# Lecture Notes: Reshaping an Antibody Interface on a MazF Family Protein

## The target and the starting antibody

The target is a MazF family transcriptional regulator from Pseudonocardiales; the sequence shown may be a single domain of it. MazF proteins are best known as the toxin half of bacterial toxin–antitoxin pairs.

Target sequence: MRRGEVWRYRSVIEREGRSPLRLILSADSLIASSSVPTVYGAHFADTDPQSLVAVRVGEFGWANLVEIDRPLRSRLIERVGEATTVEMEQIDNALRATFEL

The binder is an antibody Fv, a heavy and a light variable domain.

Starting design, heavy then light: VH: DVQLQESGPSLVKPSQTLSLTCSVTGDSLTGFYWSWIRKFPGNRLEYMGYVSYSGSTYYNPSLKSRISITRDTSKNQYYLDLNSVTTEDTATYYCANSILSYWGQGTLVTVSA VL: DIVLTQSPATLSVTPGNSVSLSCRASQSIESHLHWYQQKSHESPRLLIKYADSRASGIPSRFRGRGRGTRFRLSINSVETEDFGMYFCQQSYNRPSTFGGGTKLEIK

Folding the sequences together gives this model.
Amino acid sequence: MRRGEVWRYRSVIEREGRSPLRLILSADSLIASSSVPTVYGAHFADTDPQSLVAVRVGEFGWANLVEIDRPLRSRLIERVGEATTVEMEQIDNALRATFEL
Amino acid sequence: DVQLQESGPSLVKPSQTLSLTCSVTGDSLTGFYWSWIRKFPGNRLEYMGYVSYSGSTYYNPSLKSRISITRDTSKNQYYLDLNSVTTEDTATYYCANSILSYWGQGTLVTVSA
Amino acid sequence: DIVLTQSPATLSVTPGNSVSLSCRASQSIESHLHWYQQKSHESPRLLIKYADSRASGIPSRFRGRGRGTRFRLSINSVETEDFGMYFCQQSYNRPSTFGGGTKLEIK
């Protein structure tokens, strides 16, 4: 698991229309820590939110940087893809905008 | 384990609509993205489009005026309709998950008068 | 559309020897290149995802490498079950596109 990967997430509560995907946002050094059972992940939207803090990631939809959670690693069941370098640059810019960094 | 199976007619006349069904077991249509791919004689593969976990669609621009992908989540089936077919649409049609890690067996559809 | 060019079109090999298949992209696709095997009368089978990551259950004799526009699939010590068609596919831009294939056949 690395920053920028797209993983399939098994939620505790299933909702129709809710994305089963998370974009991994945690730094690789934090992901490598065995003492941390969670990672930061962004939710995906299936339609364009038309937001400065939403970024299209390939065929997976729009990573929505106002919808960040901390999924348990054990609930991230499968790596299904990864963002491109250009997409991660856009994600980084969206994170800076979201958090005013 | 995830399994996909295509079904539908093997022969379609020109100008008609080609219609196929994909039945999915071992996974839910609302849990991922689901695709149609076809292989022409001569081993050329074409990605046709997908339906998302929420029912949104994407179509290859080469097909956008003729293609429709729909689903029935209660049956865990999704469908391909290709309008106004010609003999150039003769191909083996596959359903697959959108990352192409699980494929159906494929069904040959011949378009001829 | 991103064009993928596979070479050679046909590759004849004696079992036990090693081979390398080429895929070139018309523009950079980073590592968003995947490899499939298709034997006669079978569906395509995912071998390698994201240039170098073997799919589940794929033998270690299959190895992918490359980044940008040039990619290779290596098969170390070809076995009789390895003969068939090999396709590359990109997922960098929509629509996803495939290469024209390389036929691996017995010499």

Numbering runs sequentially along each chain. Binder residues are labeled heavy or light; the others belong to the target. No binding has been measured here: structures and outcomes alike are computed.

The site joins several strands and loops. One part is a loop region around G17, R18, S19, P20 and D46. Another is a strand surface with F60, L21 and V80, where hydrophobic side chains are available. Charge is mixed: R8, R56 and R79 are positive, while D46, E59 and E82 are negative. The heavy chain covers the loops and much of the strand surface, and the light chain reaches G81 through T85. Each trial below is compared with the working design, the best one so far.

## 1. Heavy Y33D/light E30R

Heavy Y33D/light E30R is predicted to be strongly unfavorable for binding, so the working design is unchanged. Heavy Y33, in CDR-H1, starts with its ring against F60 and its side chain hydrogen-bonded to the F60 backbone. Light E30, in CDR-L1, packs on T84 and T85 and hydrogen-bonds to T85. In the variant, neither new residue can be placed reliably. A likely factor is that aspartate is small and charged and cannot replace an aromatic ring on F60, but the trial does not separate the two substitutions.

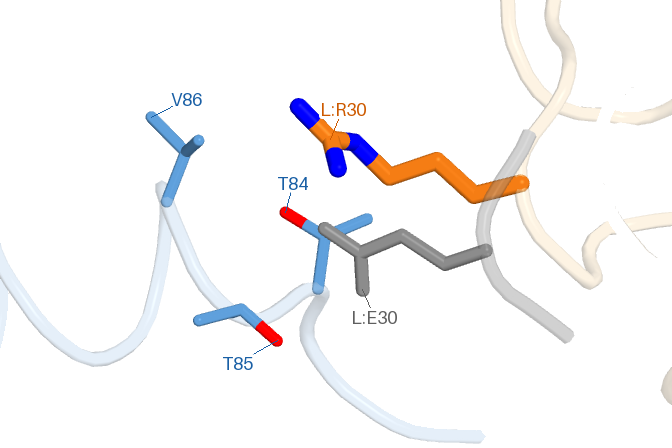
Close-up of light E30R near target residues T84, T85 and V86, with the old side chain in gray, the new one in orange and the target's residues in blue. Throughout, dashed lines are the polar contacts of just the one model drawn; a bond that most other predictions lack is treated as absent in the text.

## 2. Heavy Y33V/heavy Y53N

Compared with the working design, heavy Y33V/heavy Y53N is predicted to reduce affinity for the target, and it is not carried forward. Heavy Y53, in CDR-H2, initially lies across G17, R18, S19, P20 and D46. Its replacement, N53, has only slight contact with G17 and D46, and V33 only grazes E59. The salt bridge from heavy D27 to R8 also disappears. The probable reason is size: both new side chains are smaller than tyrosine and lack its ring.

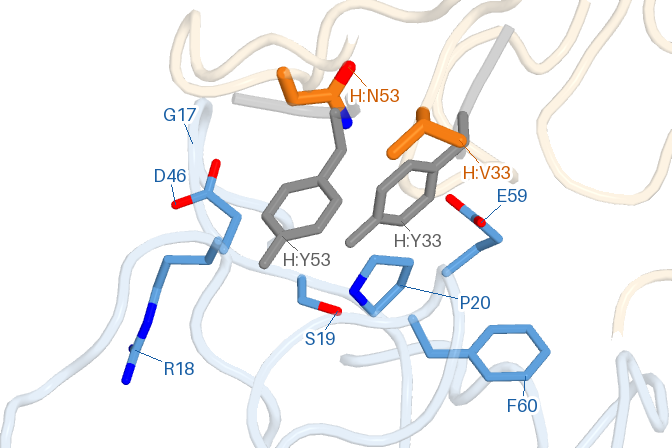
Close-up of heavy Y53N and heavy Y33V, with target residues G17, R18, S19, P20, D46, E59 and F60.

## 3. Heavy F32W/light R94D

When heavy F32W/light R94D is introduced into the working design, predicted binding to the target declines, and the substitutions are dropped. On paper, the contacts look good. Heavy W32, in CDR-H1, keeps the packing of F32 on R8, L21 and V80 and adds P20. Light R94, in CDR-L3, sits near the like-charged R56, whereas D94 forms a salt bridge with it. The listed contacts do not explain the loss, and the pair leaves open which substitution is responsible.

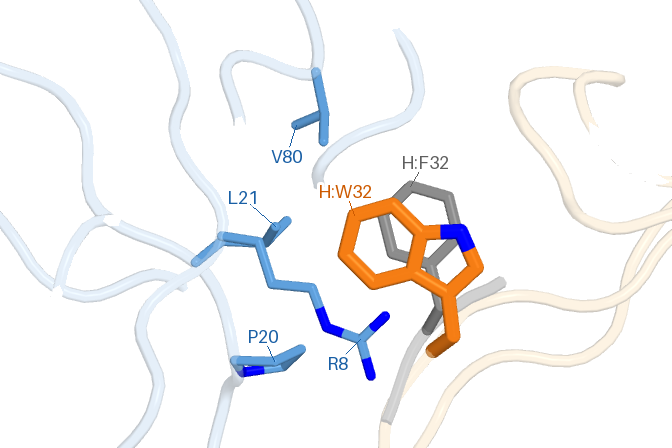
Close-up of heavy F32W, with target residues R8, P20, L21 and V80.

## 4. Heavy Y33H/heavy Y53G

The predicted grip of the heavy Y33H/heavy Y53G variant on the target loosens, and the working design stays as it was. Heavy H33 hydrogen-bonds to the backbone of E59 but gives up the packing on F60. Heavy G53 keeps only a trace of contact with D46, where Y53 had covered five target residues. Glycine has no side chain to cover that loop, which probably contributes to the loss, though H33 changes at the same time.

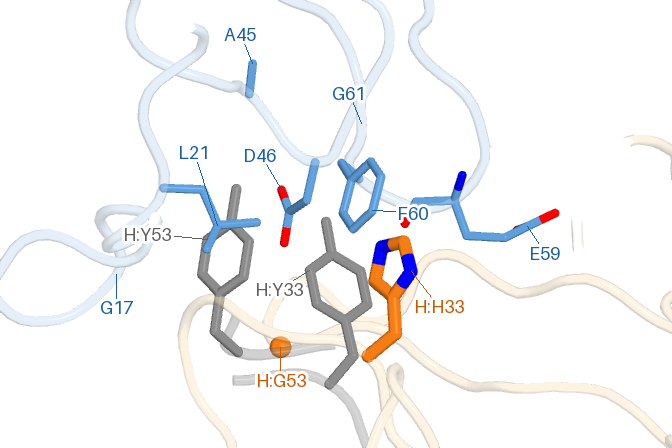
Close-up of heavy Y53G and heavy Y33H, with target residues G17, L21, A45, D46, E59, F60 and G61.

## 5. Heavy S54G

Heavy S54G is predicted to be favorable for binding, and it joins the working design. In CDR-H2, the S54 side chain hydrogen-bonds to D46 and packs on it. G54 holds D46 through its own backbone instead. Nearby, heavy S52 now packs on D46, heavy Y53 reaches the F44 backbone and heavy S56 reaches the D46 backbone, while light S53 loses its hydrogen bond to R79. This is a single substitution, so the gain is its own. The inference is that the serine side chain is dispensable here, since D46 remains well held without it.

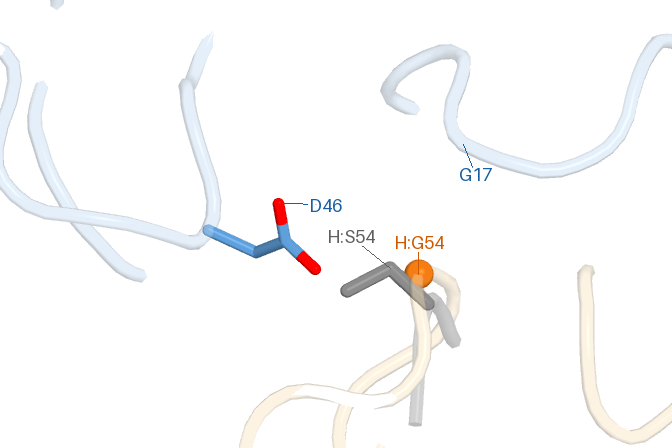
Close-up of heavy S54G, with target residues G17 and D46.

## 6. Heavy S52T/heavy S101R

Compared with the working design, heavy S52T/heavy S101R is predicted to preserve affinity for the target, so nothing is carried forward. In CDR-H2, T52 keeps both the hydrogen bond to D46 and the packing on it. That fits the chemistry, since threonine retains serine's hydroxyl and adds only a methyl group. In CDR-H3, position 101 has no steady target contact as serine or as arginine. Heavy S56 does lose its hydrogen bonds to D46, at no visible net cost.

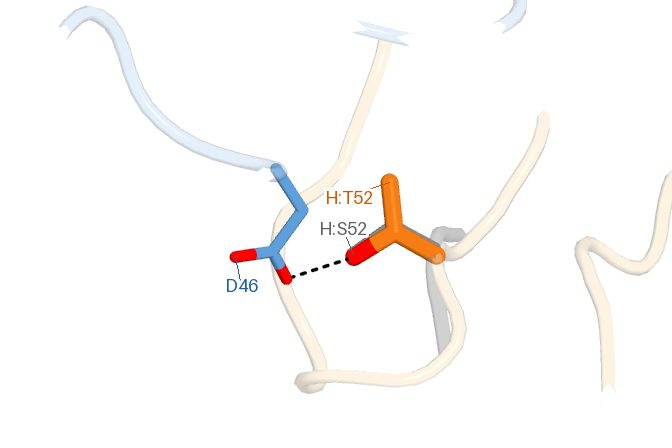
Close-up of heavy S52T, with target residue D46.

## 7. Light Y50R

When light Y50R is introduced into the working design, predicted binding to the target declines, and tyrosine stays. Light Y50, in CDR-L2, packs on G81 and E82, and its side chain hydrogen-bonds to the E82 backbone. R50 still packs on E82, but it loses that hydrogen bond and settles against R79. Two positive charges side by side probably account for part of the cost.

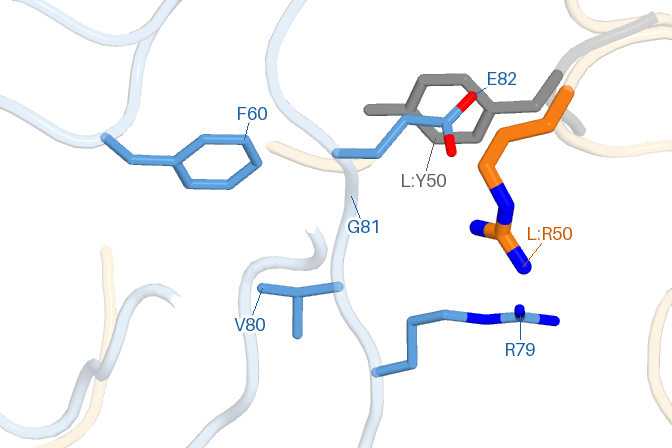
Close-up of light Y50R, with target residues F60, R79, V80, G81 and E82.

## 8. Light E30A

The predicted grip of the light E30A variant on the target loosens, and glutamate is kept. E30 packs on T84 and T85 and hydrogen-bonds to both the side chain and the backbone of T85. A30 makes no steady contact at all. Alanine is short and has no polar group to offer, which likely explains the loss. Heavy S56 also drops its hydrogen bond to D46.

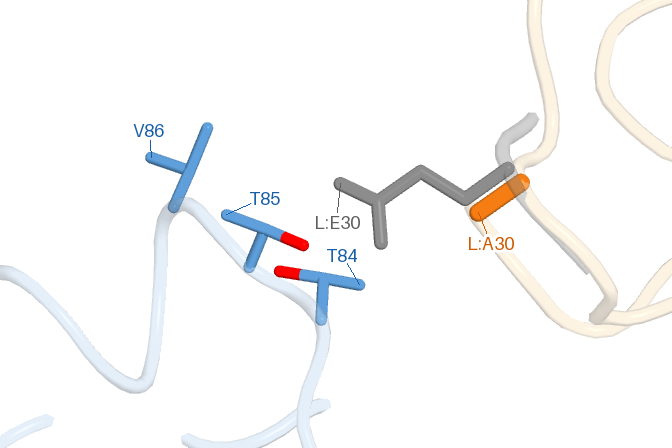
Close-up of light E30A, with target residues T84, T85 and V86.

## 9. Heavy S101R

Heavy S101R is predicted to be neutral for binding, so the working design does not change. This is the CDR-H3 substitution from trial 6, now on its own. R101 has only a glancing contact with E78, where S101 had none. Opposite charges might be expected to help, but the contact is probably too slight to matter.

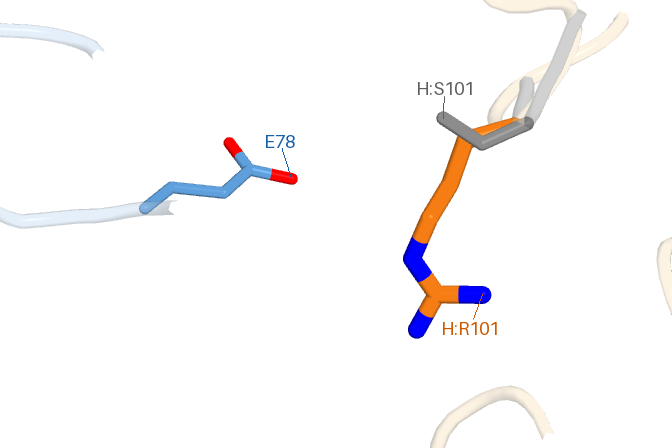
Close-up of heavy S101R, with target residue E78.

## 10. Heavy S52T/light Y50R

Compared with the working design, heavy S52T/light Y50R is predicted to reduce affinity for the target, and neither substitution is kept. T52 again holds D46 as serine did. Light R50 again loses the hydrogen bond to the E82 backbone and lies beside R79. Trial 7 shows that Y50R is costly alone, and the same clash of charge is the likely reason here.

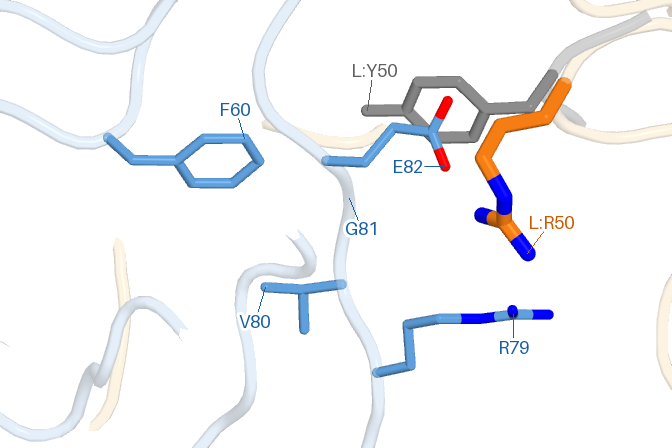
Close-up of light Y50R, with target residues F60, R79, V80, G81 and E82.

## 11. Heavy Y50F/heavy G54S

When heavy Y50F/heavy G54S is introduced into the working design, predicted binding to the target declines, and both are set aside. Heavy Y50, in CDR-H2, hydrogen-bonds to R56 and packs on E59. F50 keeps the packing but, lacking the hydroxyl, cannot keep the hydrogen bond. S54 undoes the substitution of trial 5, so some loss is expected from it alone. Whether F50 adds to that loss remains unresolved.

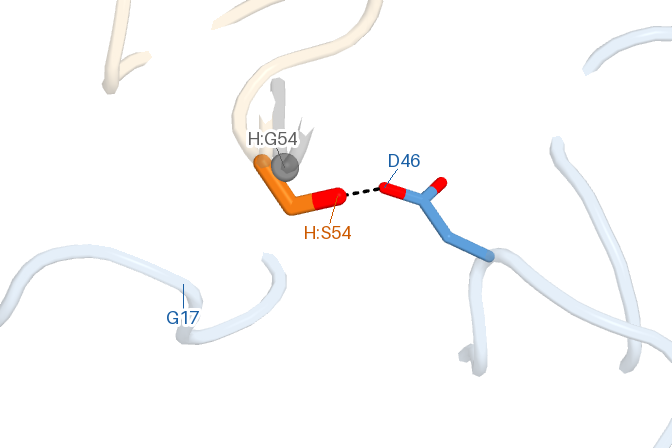
Close-up of heavy G54S, with target residues G17 and D46.

## 12. Heavy Y33H/heavy S52T

The predicted grip of the heavy Y33H/heavy S52T variant on the target tightens, and the pair enters the working design. H33 hydrogen-bonds to the E59 backbone and, unlike in trial 4, still packs on F60. T52 keeps its contacts with D46. Some hydrogen bonds are lost: heavy Y53 to the backbones of F44 and D46, and the G54 backbone to D46. Histidine is a smaller ring that can still both stack and hydrogen-bond, which may be why it suits this spot. The gain nevertheless belongs to the pair.

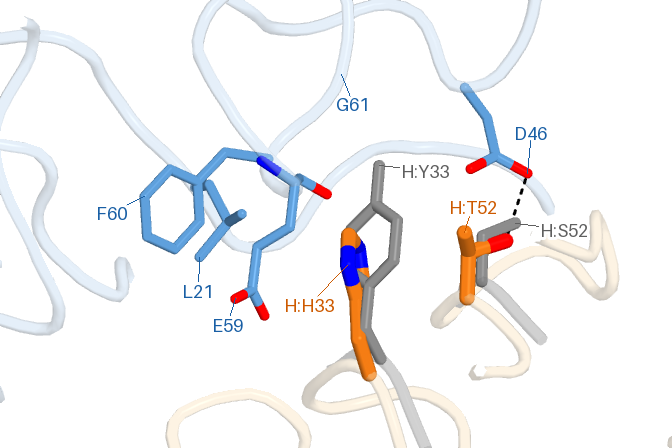
Close-up of heavy Y33H and heavy S52T, with target residues L21, D46, E59, F60 and G61.

## 13. Heavy Y50W/heavy I99Y

Heavy Y50W/heavy I99Y is predicted to be strongly unfavorable for binding, and the working design stands. W50 still packs on E59 but loses the hydrogen bonds Y50 makes to R56 and to the E59 backbone. In CDR-H3, Y99 packs on F60 and V80 just as I99 does. Elsewhere, heavy F32 loses its packing on L21 and V80. Tryptophan's bulk and missing hydroxyl are plausible causes, but the larger Y99 may share the blame.

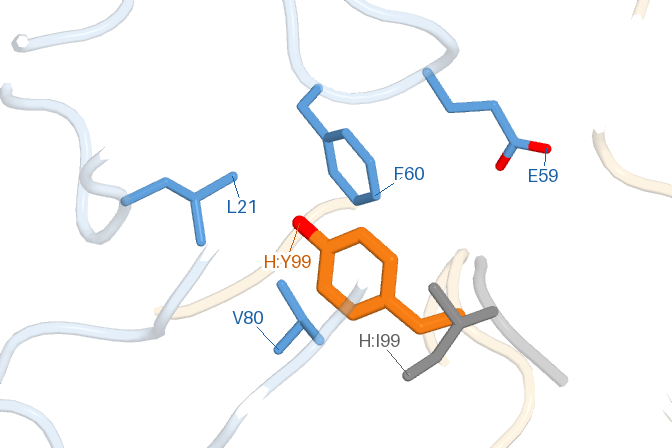
Close-up of heavy I99Y, with target residues L21, E59, F60 and V80.

## 14. Heavy S56G/light Y92K

Compared with the working design, heavy S56G/light Y92K is predicted to reduce affinity for the target, and it goes no further. Heavy S56, at the CDR-H2 edge of the interface, hydrogen-bonds to D46; G56 has no side chain to do so and makes only faint contact. In CDR-L3, light K92 packs on T84 as Y92 did. The lost hydrogen bond is a reasonable suspect, though the lysine is not cleared.

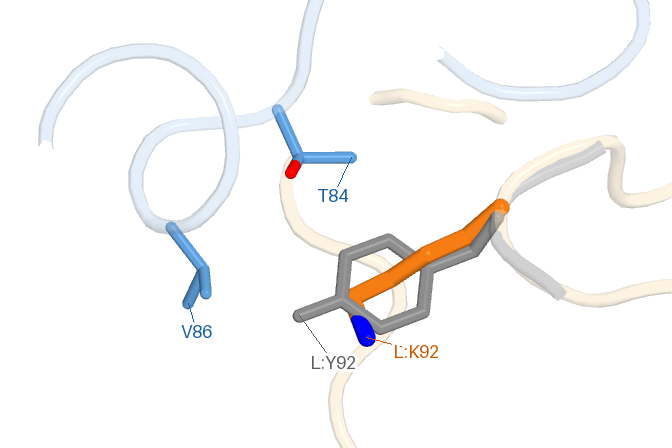
Close-up of light Y92K, with target residues T84 and V86.

## 15. Heavy G54H/light R94E

When heavy G54H/light R94E is introduced into the working design, predicted binding to the target declines sharply, and both are rejected. H54 gains packing on G17 and D46 and hydrogen bonds to both, and light E94 forms a salt bridge with R56. Yet heavy Y53 loses its packing on D46. Histidine's bulk may be disturbing its neighbor, but the contacts alone do not account for so large a drop.

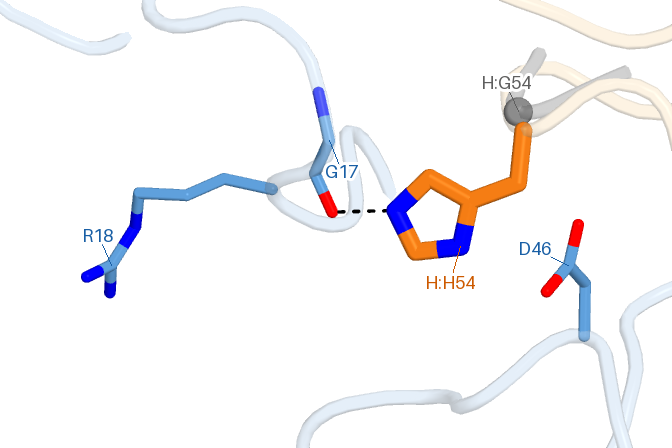
Close-up of heavy G54H, with target residues G17, R18 and D46.

## 16. Heavy Y53Q/light E30V

The predicted grip of the heavy Y53Q/light E30V variant on the target loosens greatly, and the working design is retained. Y53 packs on R18, S19, P20 and D46, while E30 holds T84 and T85. Neither replacement can be placed with confidence, so their contacts cannot be read. Glutamine lacks the ring and valine lacks the polar group, and either absence could matter.

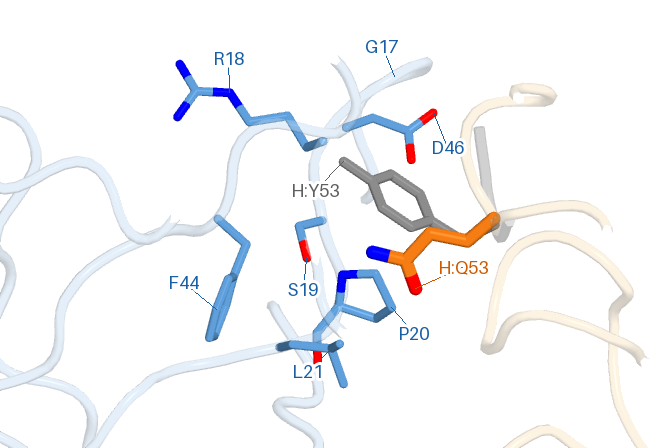
Close-up of heavy Y53Q, laid onto the earlier design's pose, with target residues G17, R18, S19, P20, L21, F44 and D46.

## 17. Heavy S56Q/light R94L

Heavy S56Q/light R94L is predicted to be favorable for binding, and the pair becomes part of the working design. Q56 trades the hydrogen bond to D46 for packing on D46 and T47. Light L94 packs on E59, and the positive charge that sat near R56 is gone. Heavy Y53 and G54 also regain hydrogen bonds to D46. Longer reach at 56 and lost repulsion at 94 may both help, but the trial does not divide the credit.

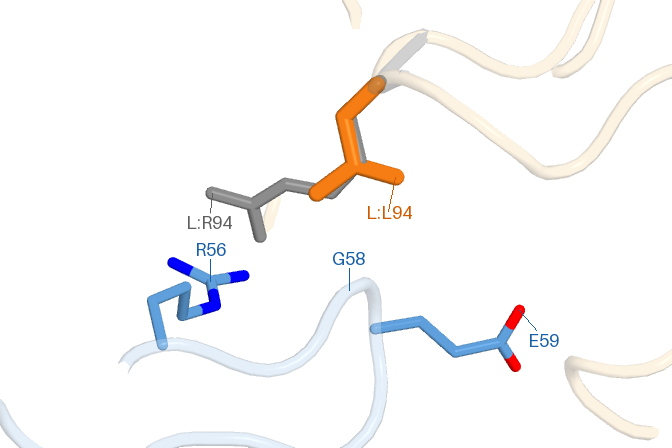
Close-up of light R94L, with target residues R56, G58 and E59.

## 18. Heavy T52S/heavy Q56S

Compared with the working design, heavy T52S/heavy Q56S is predicted to reduce affinity for the target, so threonine and glutamine stay. S52 makes the same contacts with D46 as T52. S56 still packs on D46 but no longer reaches T47, probably because serine is shorter. That makes position 56 the more visible change, without proving it the cause.

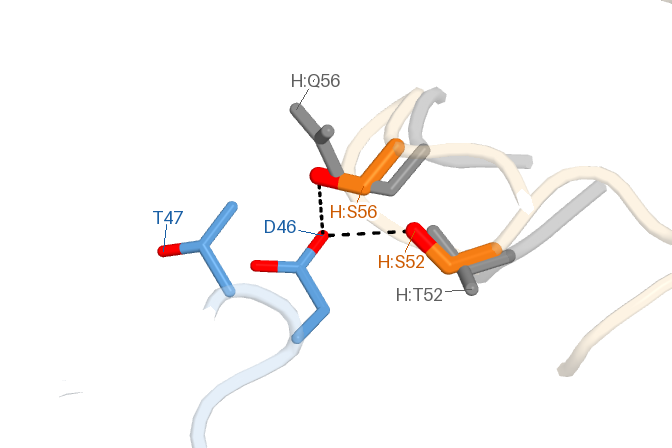
Close-up of heavy Q56S and heavy T52S, with target residues D46 and T47.

## The design that stands

The overall best is the working design from trial 17. It differs from the start by heavy Y33H, S52T, S54G and S56Q and light R94L, and is predicted to bind far better than the starting design.

Final design, heavy then light: VH: DVQLQESGPSLVKPSQTLSLTCSVTGDSLTGFHWSWIRKFPGNRLEYMGYVTYGGQTYYNPSLKSRISITRDTSKNQYYLDLNSVTTEDTATYYCANSILSYWGQGTLVTVSA VL: DIVLTQSPATLSVTPGNSVSLSCRASQSIESHLHWYQQKSHESPRLLIKYADSRASGIPSRFRGRGRGTRFRLSINSVETEDFGMYFCQQSYNLPSTFGGGTKLEIK

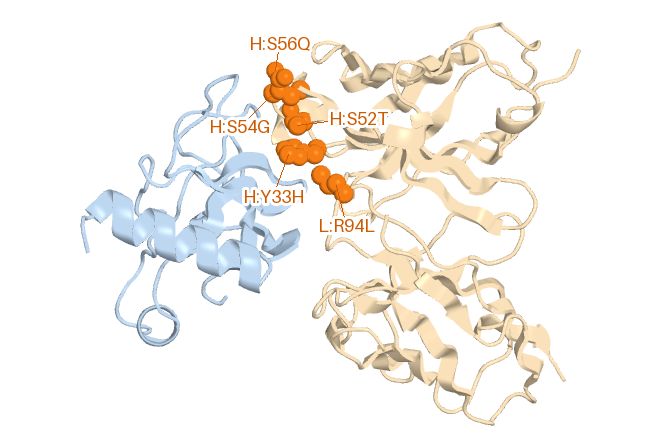
The whole final complex, with the target in pale blue, the binder in pale orange and the side chains that differ from the start as orange spheres.

## What this target wants from a binder

The predictions favor a heavy chain that wraps D46 and its neighboring loop. Tyrosine at heavy 53 provides the broad cover; asparagine, glycine and glutamine all appear in losing pairs. Heavy 54 favors glycine, with the clearest support from trial 5. Heavy 52 favors a small hydroxyl side chain, with little to separate serine from threonine. At heavy 56, glutamine's longer reach looks useful, though it was only tested in pairs.

On the strand surface, heavy 33 favors a ring that can also hydrogen-bond, histidine or tyrosine, over aspartate or valine. Heavy Y50 seems worth keeping for its hydrogen bond to R56, although phenylalanine and tryptophan were never tested alone.

On the light chain, the single substitutions speak most plainly: keep glutamate at 30 for T84 and T85, and tyrosine at 50 for E82. Avoid adding positive charge beside R79. At light 94, leucine appears in a winning pair, while the acids appear in losing ones despite their salt bridges to R56. A new salt bridge or a longer list of contacts is therefore no guarantee of a better prediction. Heavy 101 sits too far out to matter much, and the evidence on heavy 32, heavy 99 and light 92 remains unresolved.